# A nanobody on the helices of a hemerythrin domain

The target is a bacterial hemerythrin domain-containing protein: MKRDPRLVGLSHDHHSALVLGTQLSRSPQGARVDALRALFIDNIEPHFAIEEALLLPALARLQTPEADALIARTQADHAWLRARFAGLQQGQPIDLAEYGERLAAHVRFEERELFEYSQTHLPDSVLAQIADARPVAPATGGR

The starting binder is a nanobody (VHH): QVQLQESGGGLVQPGGSLRLSCAASGTTIRNKIMGWYRQAPGKERELVASILPRDITVYAESVEGRFTISRDNVKNTLYLQMNSLKPEDTAMYYCRDFISRSWGQGTQVTVSS

Computed backbone of the complex, before any changes:
């Protein structure tokens, strides 16, 4: 089944994150740190904020063990990725290969589990709010 | 740095109303993703309501229809209007900026007869 159009905006954030995460995991070059900083500030943190403020609360309302497990995993991954990024911003060394692995794994989890469950179980009204919160870029300039 | 200061809590009877305020400094709240959390004794903080750009609002099921999140961009203040309060709404209430991840100090709401 293809991605629900109302989640495509959030799903598009994942392409660059998966590419960079995979690159870091396999070739942890220090030069990629600037790319990680830019991606995190411009893309990852706004993506996490929308999920935490809108998607996860909507999943919690379902009151199912499946939704609860997805929420807990998402929150744990976000916390881990944020904590390491905060350390990096403060000049602390971080394991770039591990960071890349965890970032790529988180993207895959969101695509394969979180978003699959969400598009199947969330009300249309919530999916419309998500589309409004993270819209797809207009097609005129390509994607 | 972002600083958030909550106020407006207090003791109220079941069925009563309170309005919480969160005054922000060091940032503007216009078009920010903001929210209210609460923490009852012995429990984890839980999200109660959030507001996103274009004033998209989201509520926990336990408060939907009773609570209203809003903001005043001129006063740079986030609000939570709480109506039809119940004893289970008793908690410390915190506001939060989802991007900077700042917390306020909290304001206590106690609903008791």

The site is largely helical. Target Ala49, Ile50, Ala53, Leu54 and Pro57 form a nonpolar patch, bordered by Glu45, Glu52 and Arg82, by Arg61, and by a helix bearing Gln129, Asp132 and Ala133. Numbering is sequential along each chain and follows no antibody scheme.

All structures and binding outcomes here come from prediction, and none has been measured. Each mutant is compared with its parent, the best design up to that point.

## The edge of CDR1

The binder mutation Ile29→Val gives a design that is more likely to bind, by the model. Neither side chain keeps steady contact with the target, so the contacts do not explain the gain. This mutant becomes the parent.

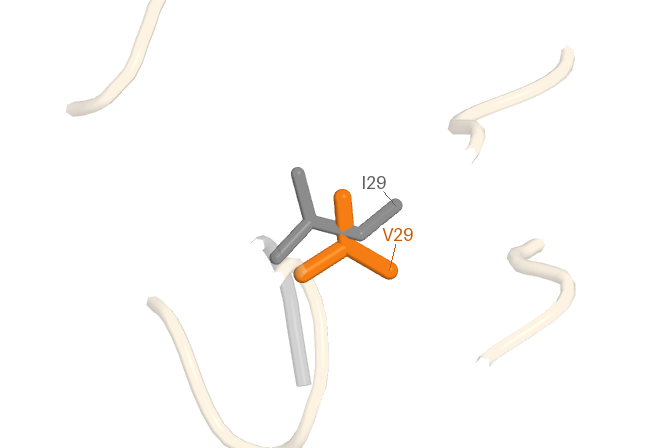
Ile29→Val, with no target residue near enough to draw; close-ups show old side chains in gray, new ones in orange and target residues in blue. Only one of the repeated predictions is pictured each time, with dashes for its possible hydrogen bonds; the text goes by what most predictions agree on, which may be fewer bonds.

## CDR2 and position 101

With Leu52→Lys and Arg101→Lys, the nanobody is expected to be a far weaker binder. In the parent, Leu52 rests on target Ile50, Ala53 and Leu54, while Arg101 forms a salt bridge with target Glu52 and lies against target Arg82. The mutant has no reliable placement. Burying a charge in the nonpolar patch is a plausible cause, though neither mutation is tested alone.

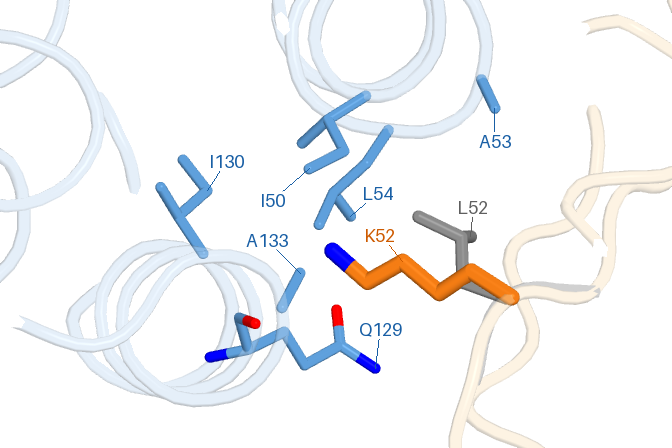
Leu52→Lys, laid onto the parent's pose, near target Ile50, Ala53 and Leu54.

Ile56→Val is inferior by the score. Isoleucine lies across target Gln129, Asp132 and Ala133, whereas valine, one carbon shorter, reaches only Gln129. Binder Leu52 also loses touch with target Ile50. The extra length seems to be needed to cover this helix.

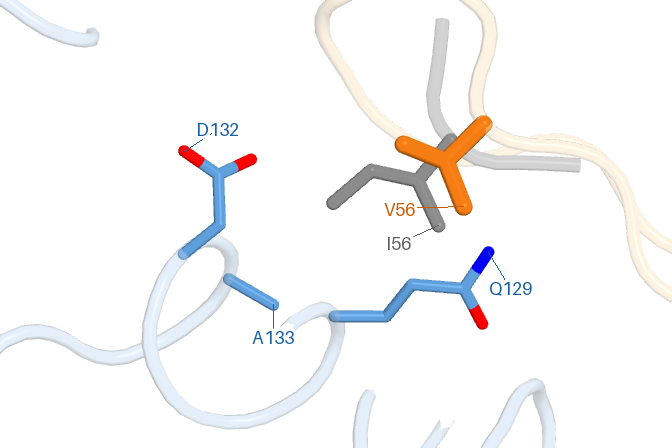
Ile56→Val beside target Gln129, Asp132 and Ala133.

Pairing Ser50→Thr with Arg101→His makes binding far less likely, by the model, and leaves the docking uncertain. The parent's Ser50 sits against target Ala53 and hydrogen-bonds to its backbone, where an added methyl may not fit. Histidine, shorter and mostly neutral, would be a poor stand-in for arginine in the bridge to target Glu52. Either could be responsible.

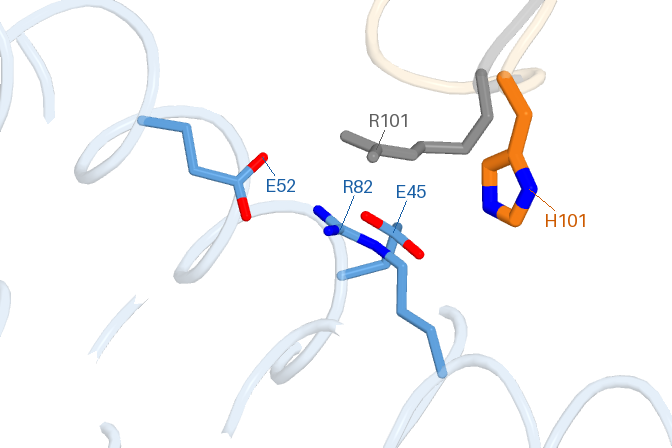
Arg101→His, laid onto the parent's pose, near target Glu45, Glu52 and Arg82.

The mutant carrying Arg54→Leu and Ile56→Lys is expected to bind much more weakly. Arg54 holds target Asp132 through a salt bridge and a hydrogen bond to its backbone, and a leucine side chain can supply neither. Lysine, meanwhile, puts a charge where Ile56 provides nonpolar packing. No convincing complex emerges, and the two effects cannot be separated.

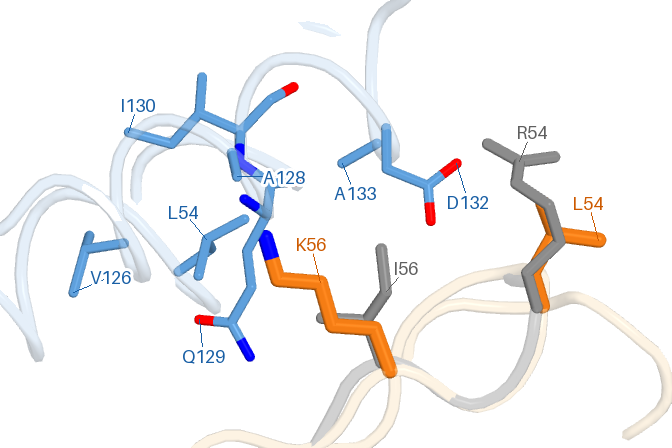
Arg54→Leu and Ile56→Lys, laid onto the parent's pose, near target Gln129, Asp132 and Ala133.

## The CDR3 and CDR2 flanks

Ile99→Val lowers the modelled likelihood of binding. Ile99 leans on target Glu45, while valine only grazes Glu45 and Ala49. In this parent, the shorter side chain apparently leaves the packing loose.

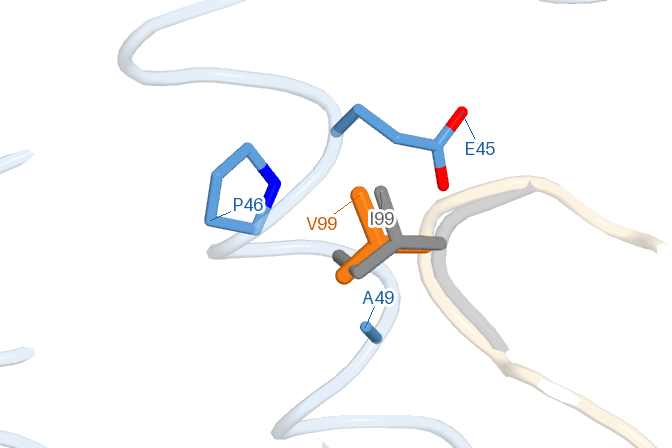
Ile99→Val beside target Glu45, Pro46 and Ala49.

By the score, Ile56→Phe is far inferior. The ring keeps target Gln129 and reaches target Leu54, but gives up Asp132 and Ala133. Across the interface, binder Arg101 switches its salt bridge from target Glu52 to Glu45, which suggests that the bulk shifts the whole nanobody. Like valine, phenylalanine fails to cover the surface that isoleucine does.

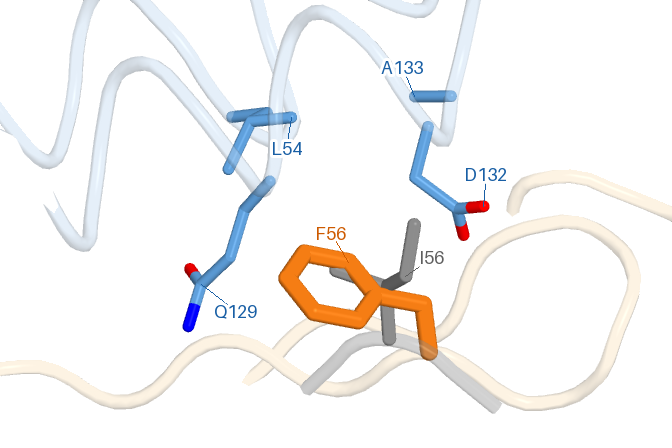
Ile56→Phe among target Leu54, Gln129, Asp132 and Ala133.

Arg54→Tyr is expected to make a much weaker binder. Tyrosine can donate a hydrogen bond, but it has no positive charge to pair with target Asp132, and the model finds no dependable pose. As a single mutation, it points to Arg54 as an anchor.

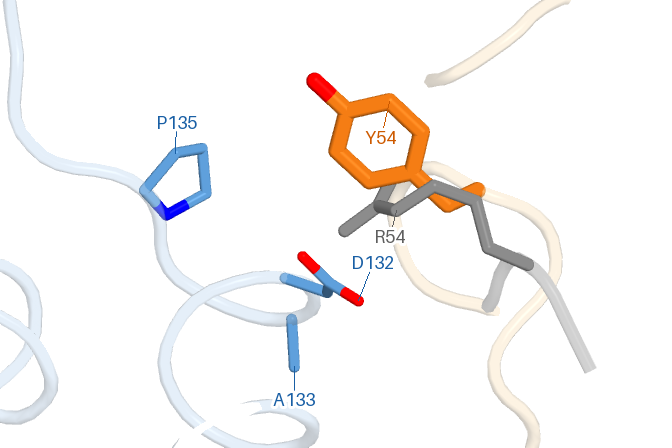
Arg54→Tyr near target Asp132, Ala133 and Pro135.

After Ile99→Phe, the nanobody is far less likely to bind, by the model. Isoleucine's contact with target Glu45 gives way to an unsettled complex. A rigid aromatic ring is probably too large for the space against this helix.

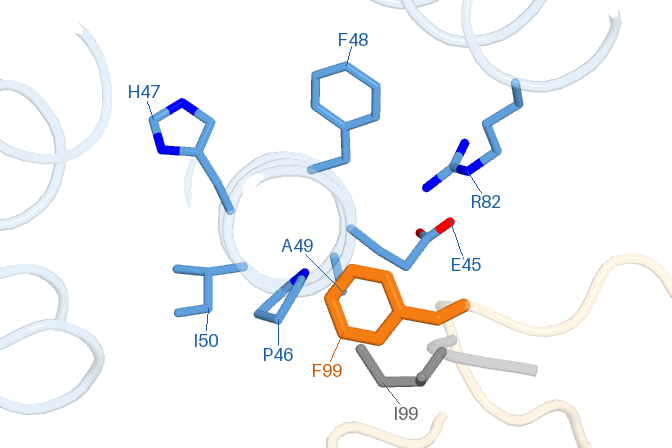
Ile99→Phe, laid onto the parent's pose, near target Glu45, Pro46 and Ala49.

Phe98→Trp together with Ile99→Val is greatly inferior by the score. Phe98 covers target Ala49, Glu52 and Ala53, next to Ile99 on Glu45, but the mutant cannot be placed with confidence. Since Val99 alone costs less and still docks, the larger tryptophan ring likely adds a misfit of its own.

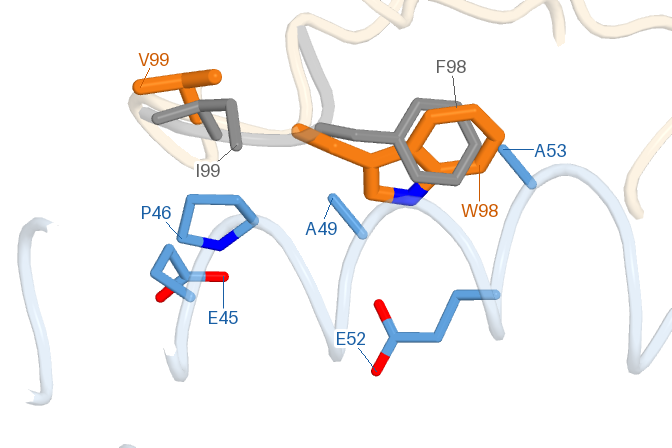
Phe98→Trp and Ile99→Val, laid onto the parent's pose, near target Glu45, Ala49, Glu52 and Ala53.

Combining Val29→Ile with Ile56→Lys yields a far weaker binder, by prediction, with no settled orientation. Position 29 makes no lasting target contact in the parent, and the starting design docks with isoleucine there. Suspicion therefore falls on lysine, whose flexible, charged chain seems ill suited to packing on target Gln129, Asp132 and Ala133.

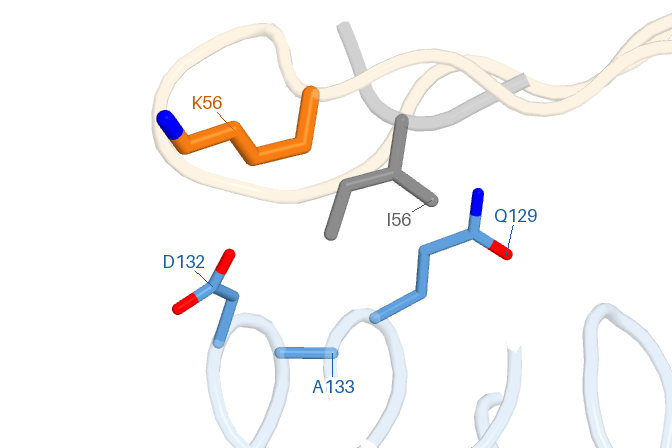
Ile56→Lys beside target Gln129, Asp132 and Ala133.

The mutant with Ile99→Val and Arg101→Asp is superior by the score. Val99 packs against target Glu45, as isoleucine did. Asp101 stays against target Arg82, replacing a positive charge with a negative one, although it forms no steady salt bridge. Binder Arg96 takes over the bridge to target Glu52, itself coming near Arg82. In CDR2, Leu52 loses target Ile50 and Ile56 loses target Ala133.

Because Val99 alone is a setback, the gain appears to come from Asp101, at least in valine's company. Relief of the repulsion between Arg101 and target Arg82 is a reasonable explanation. Both mutations pass into the new parent.

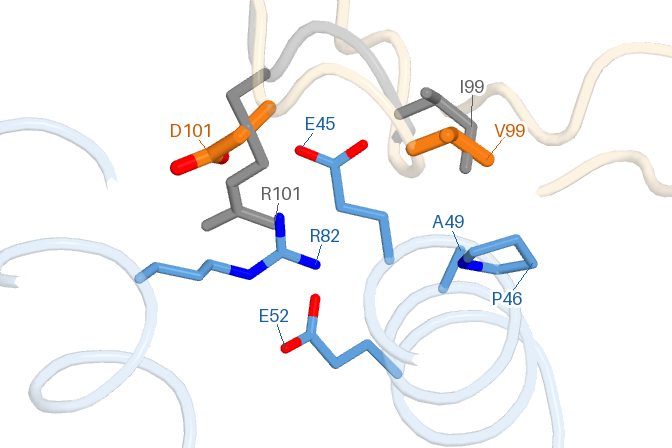
Ile99→Val and Arg101→Asp near target Glu45, Ala49, Glu52 and Arg82.

## The patch around target Ala49 and Ala53

Ile33→Thr is far less likely to bind, by the model. Isoleucine spans target Ala49 and Ile50, but threonine retains only Ala49. The hydrogen bond from binder Glu61 to target Gln63 disappears as well. A smaller, polar side chain seems unable to cover this hydrophobic spot.

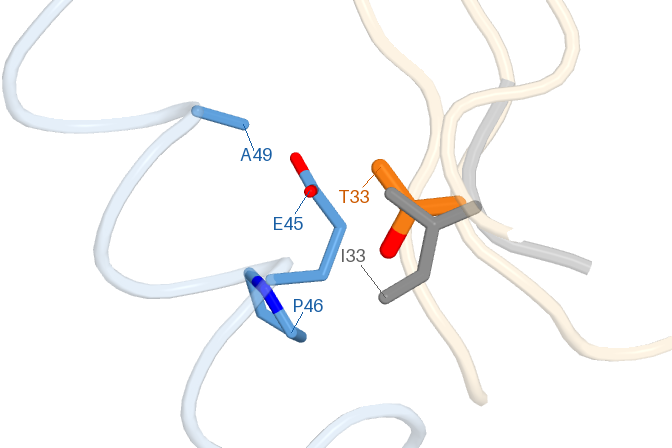
Ile33→Thr, with the parent laid onto the mutant's pose, near target Glu45, Pro46 and Ala49.

A much weaker binder is expected from Phe98→Val. In this parent, Phe98 lays its ring over target Ala49, Glu52 and Ala53, and its backbone hydrogen-bonds to target Arg82. With valine, no trustworthy pose remains. Small alanines leave a shallow surface that a broad ring can fill, and valine presumably falls short.

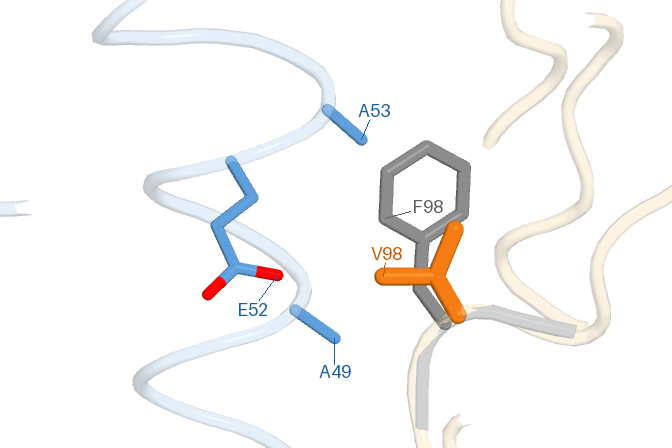
Phe98→Val, laid onto the parent's pose, near target Ala49, Glu52 and Ala53.

Ile33→Tyr with Arg54→Ser proves far inferior by the score, and its binding mode is unresolved. Tyrosine may crowd target Ala49 and Ile50, where isoleucine fits, while serine cannot reproduce the salt bridge to target Asp132. The share of each is unknown.

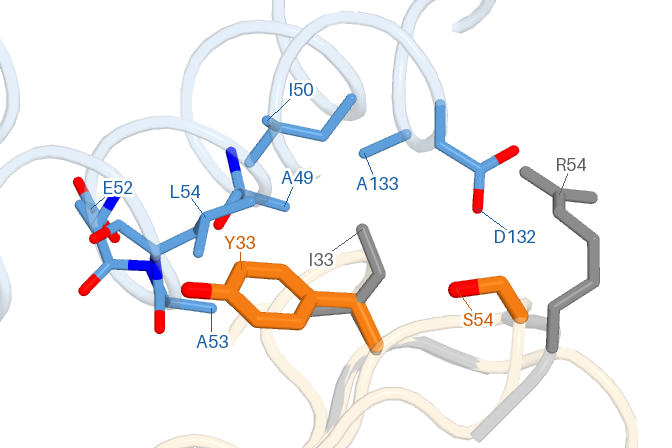
Ile33→Tyr and Arg54→Ser, laid onto the parent's pose, near target Ala49, Ile50 and Asp132.

The model makes binding much less likely when Arg54→Gly accompanies Phe98→Ser. Together they strip away the charge that meets target Asp132 and the ring that covers target Ala49, Glu52 and Ala53. No credible complex is found, consistent with the single mutants at both positions.

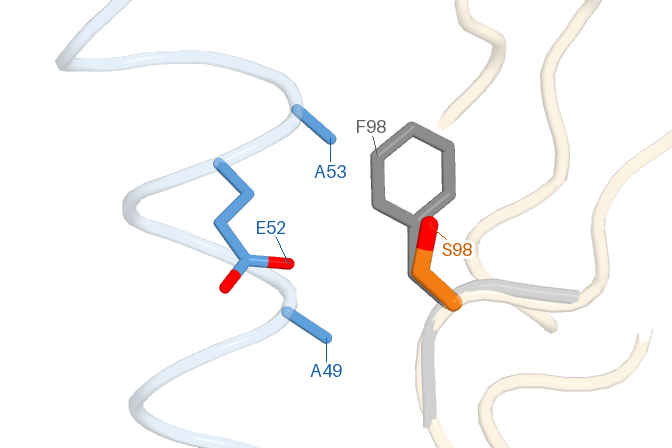
Phe98→Ser, laid onto the parent's pose, near target Ala49, Glu52 and Ala53.

With Leu52→Met and Asp101→Glu, the expected binding is far weaker. Leu52 packs on target Ala53 and Leu54, and Asp101 on target Arg82, yet neither replacement holds a steady contact. Both keep their chemical class while gaining length and flexibility, so shape may matter, though the pair does not reveal at which position.

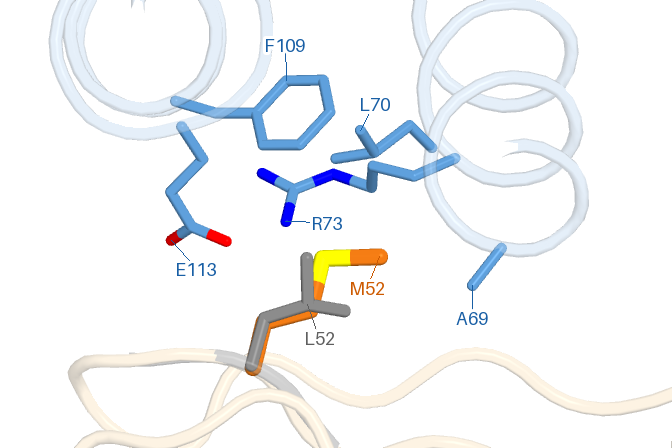
Leu52→Met, with the parent laid onto the mutant's pose, near target Ala69, Leu70, Arg73, Phe109 and Glu113.

## The whole interface

The best design carries Ile29→Val, Ile99→Val and Arg101→Asp. It is far more likely to bind than the starting nanobody, by the model, and its interface is confidently predicted.

Its sequence is: QVQLQESGGGLVQPGGSLRLSCAASGTTVRNKIMGWYRQAPGKERELVASILPRDITVYAESVEGRFTISRDNVKNTLYLQMNSLKPEDTAMYYCRDFVSDSWGQGTQVTVSS

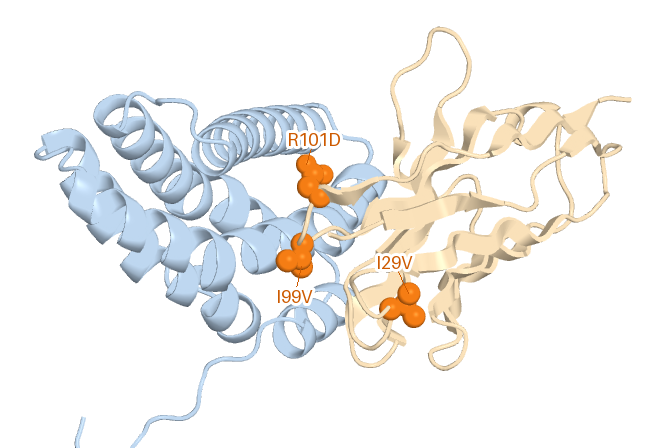
The final complex, with the target in pale blue, the binder in pale orange and the side chains that differ from the start as orange spheres.

The predictions favor closely fitted nonpolar side chains on the target's helices: binder Ile33 on Ala49 and Ile50, Phe98 over Ala49, Glu52 and Ala53, and Ile56 against Gln129 and Asp132. Leu52 on target Ala53 and Leu54, and Ser50 at the backbone of Ala53, also seem worth keeping, although they change only in double mutants.

At the rim, the model favors binder Arg54 opposite target Asp132, and Asp101 beside target Arg82, accompanied by Val99 and with Arg96 bridging to target Glu52. Valine is preferred at binder position 29 for reasons the contacts do not show. Binder Leu47 and Val58 on target Pro57, and Tyr59, Glu61 and Glu64 around target Arg61, complete the interface but are untested.

The changes to avoid, by these predictions, are losing the positive charge at binder position 54, shrinking the side chains at 33, 56 or 98, placing phenylalanine at 56 or 99, and putting lysine where a nonpolar residue packs.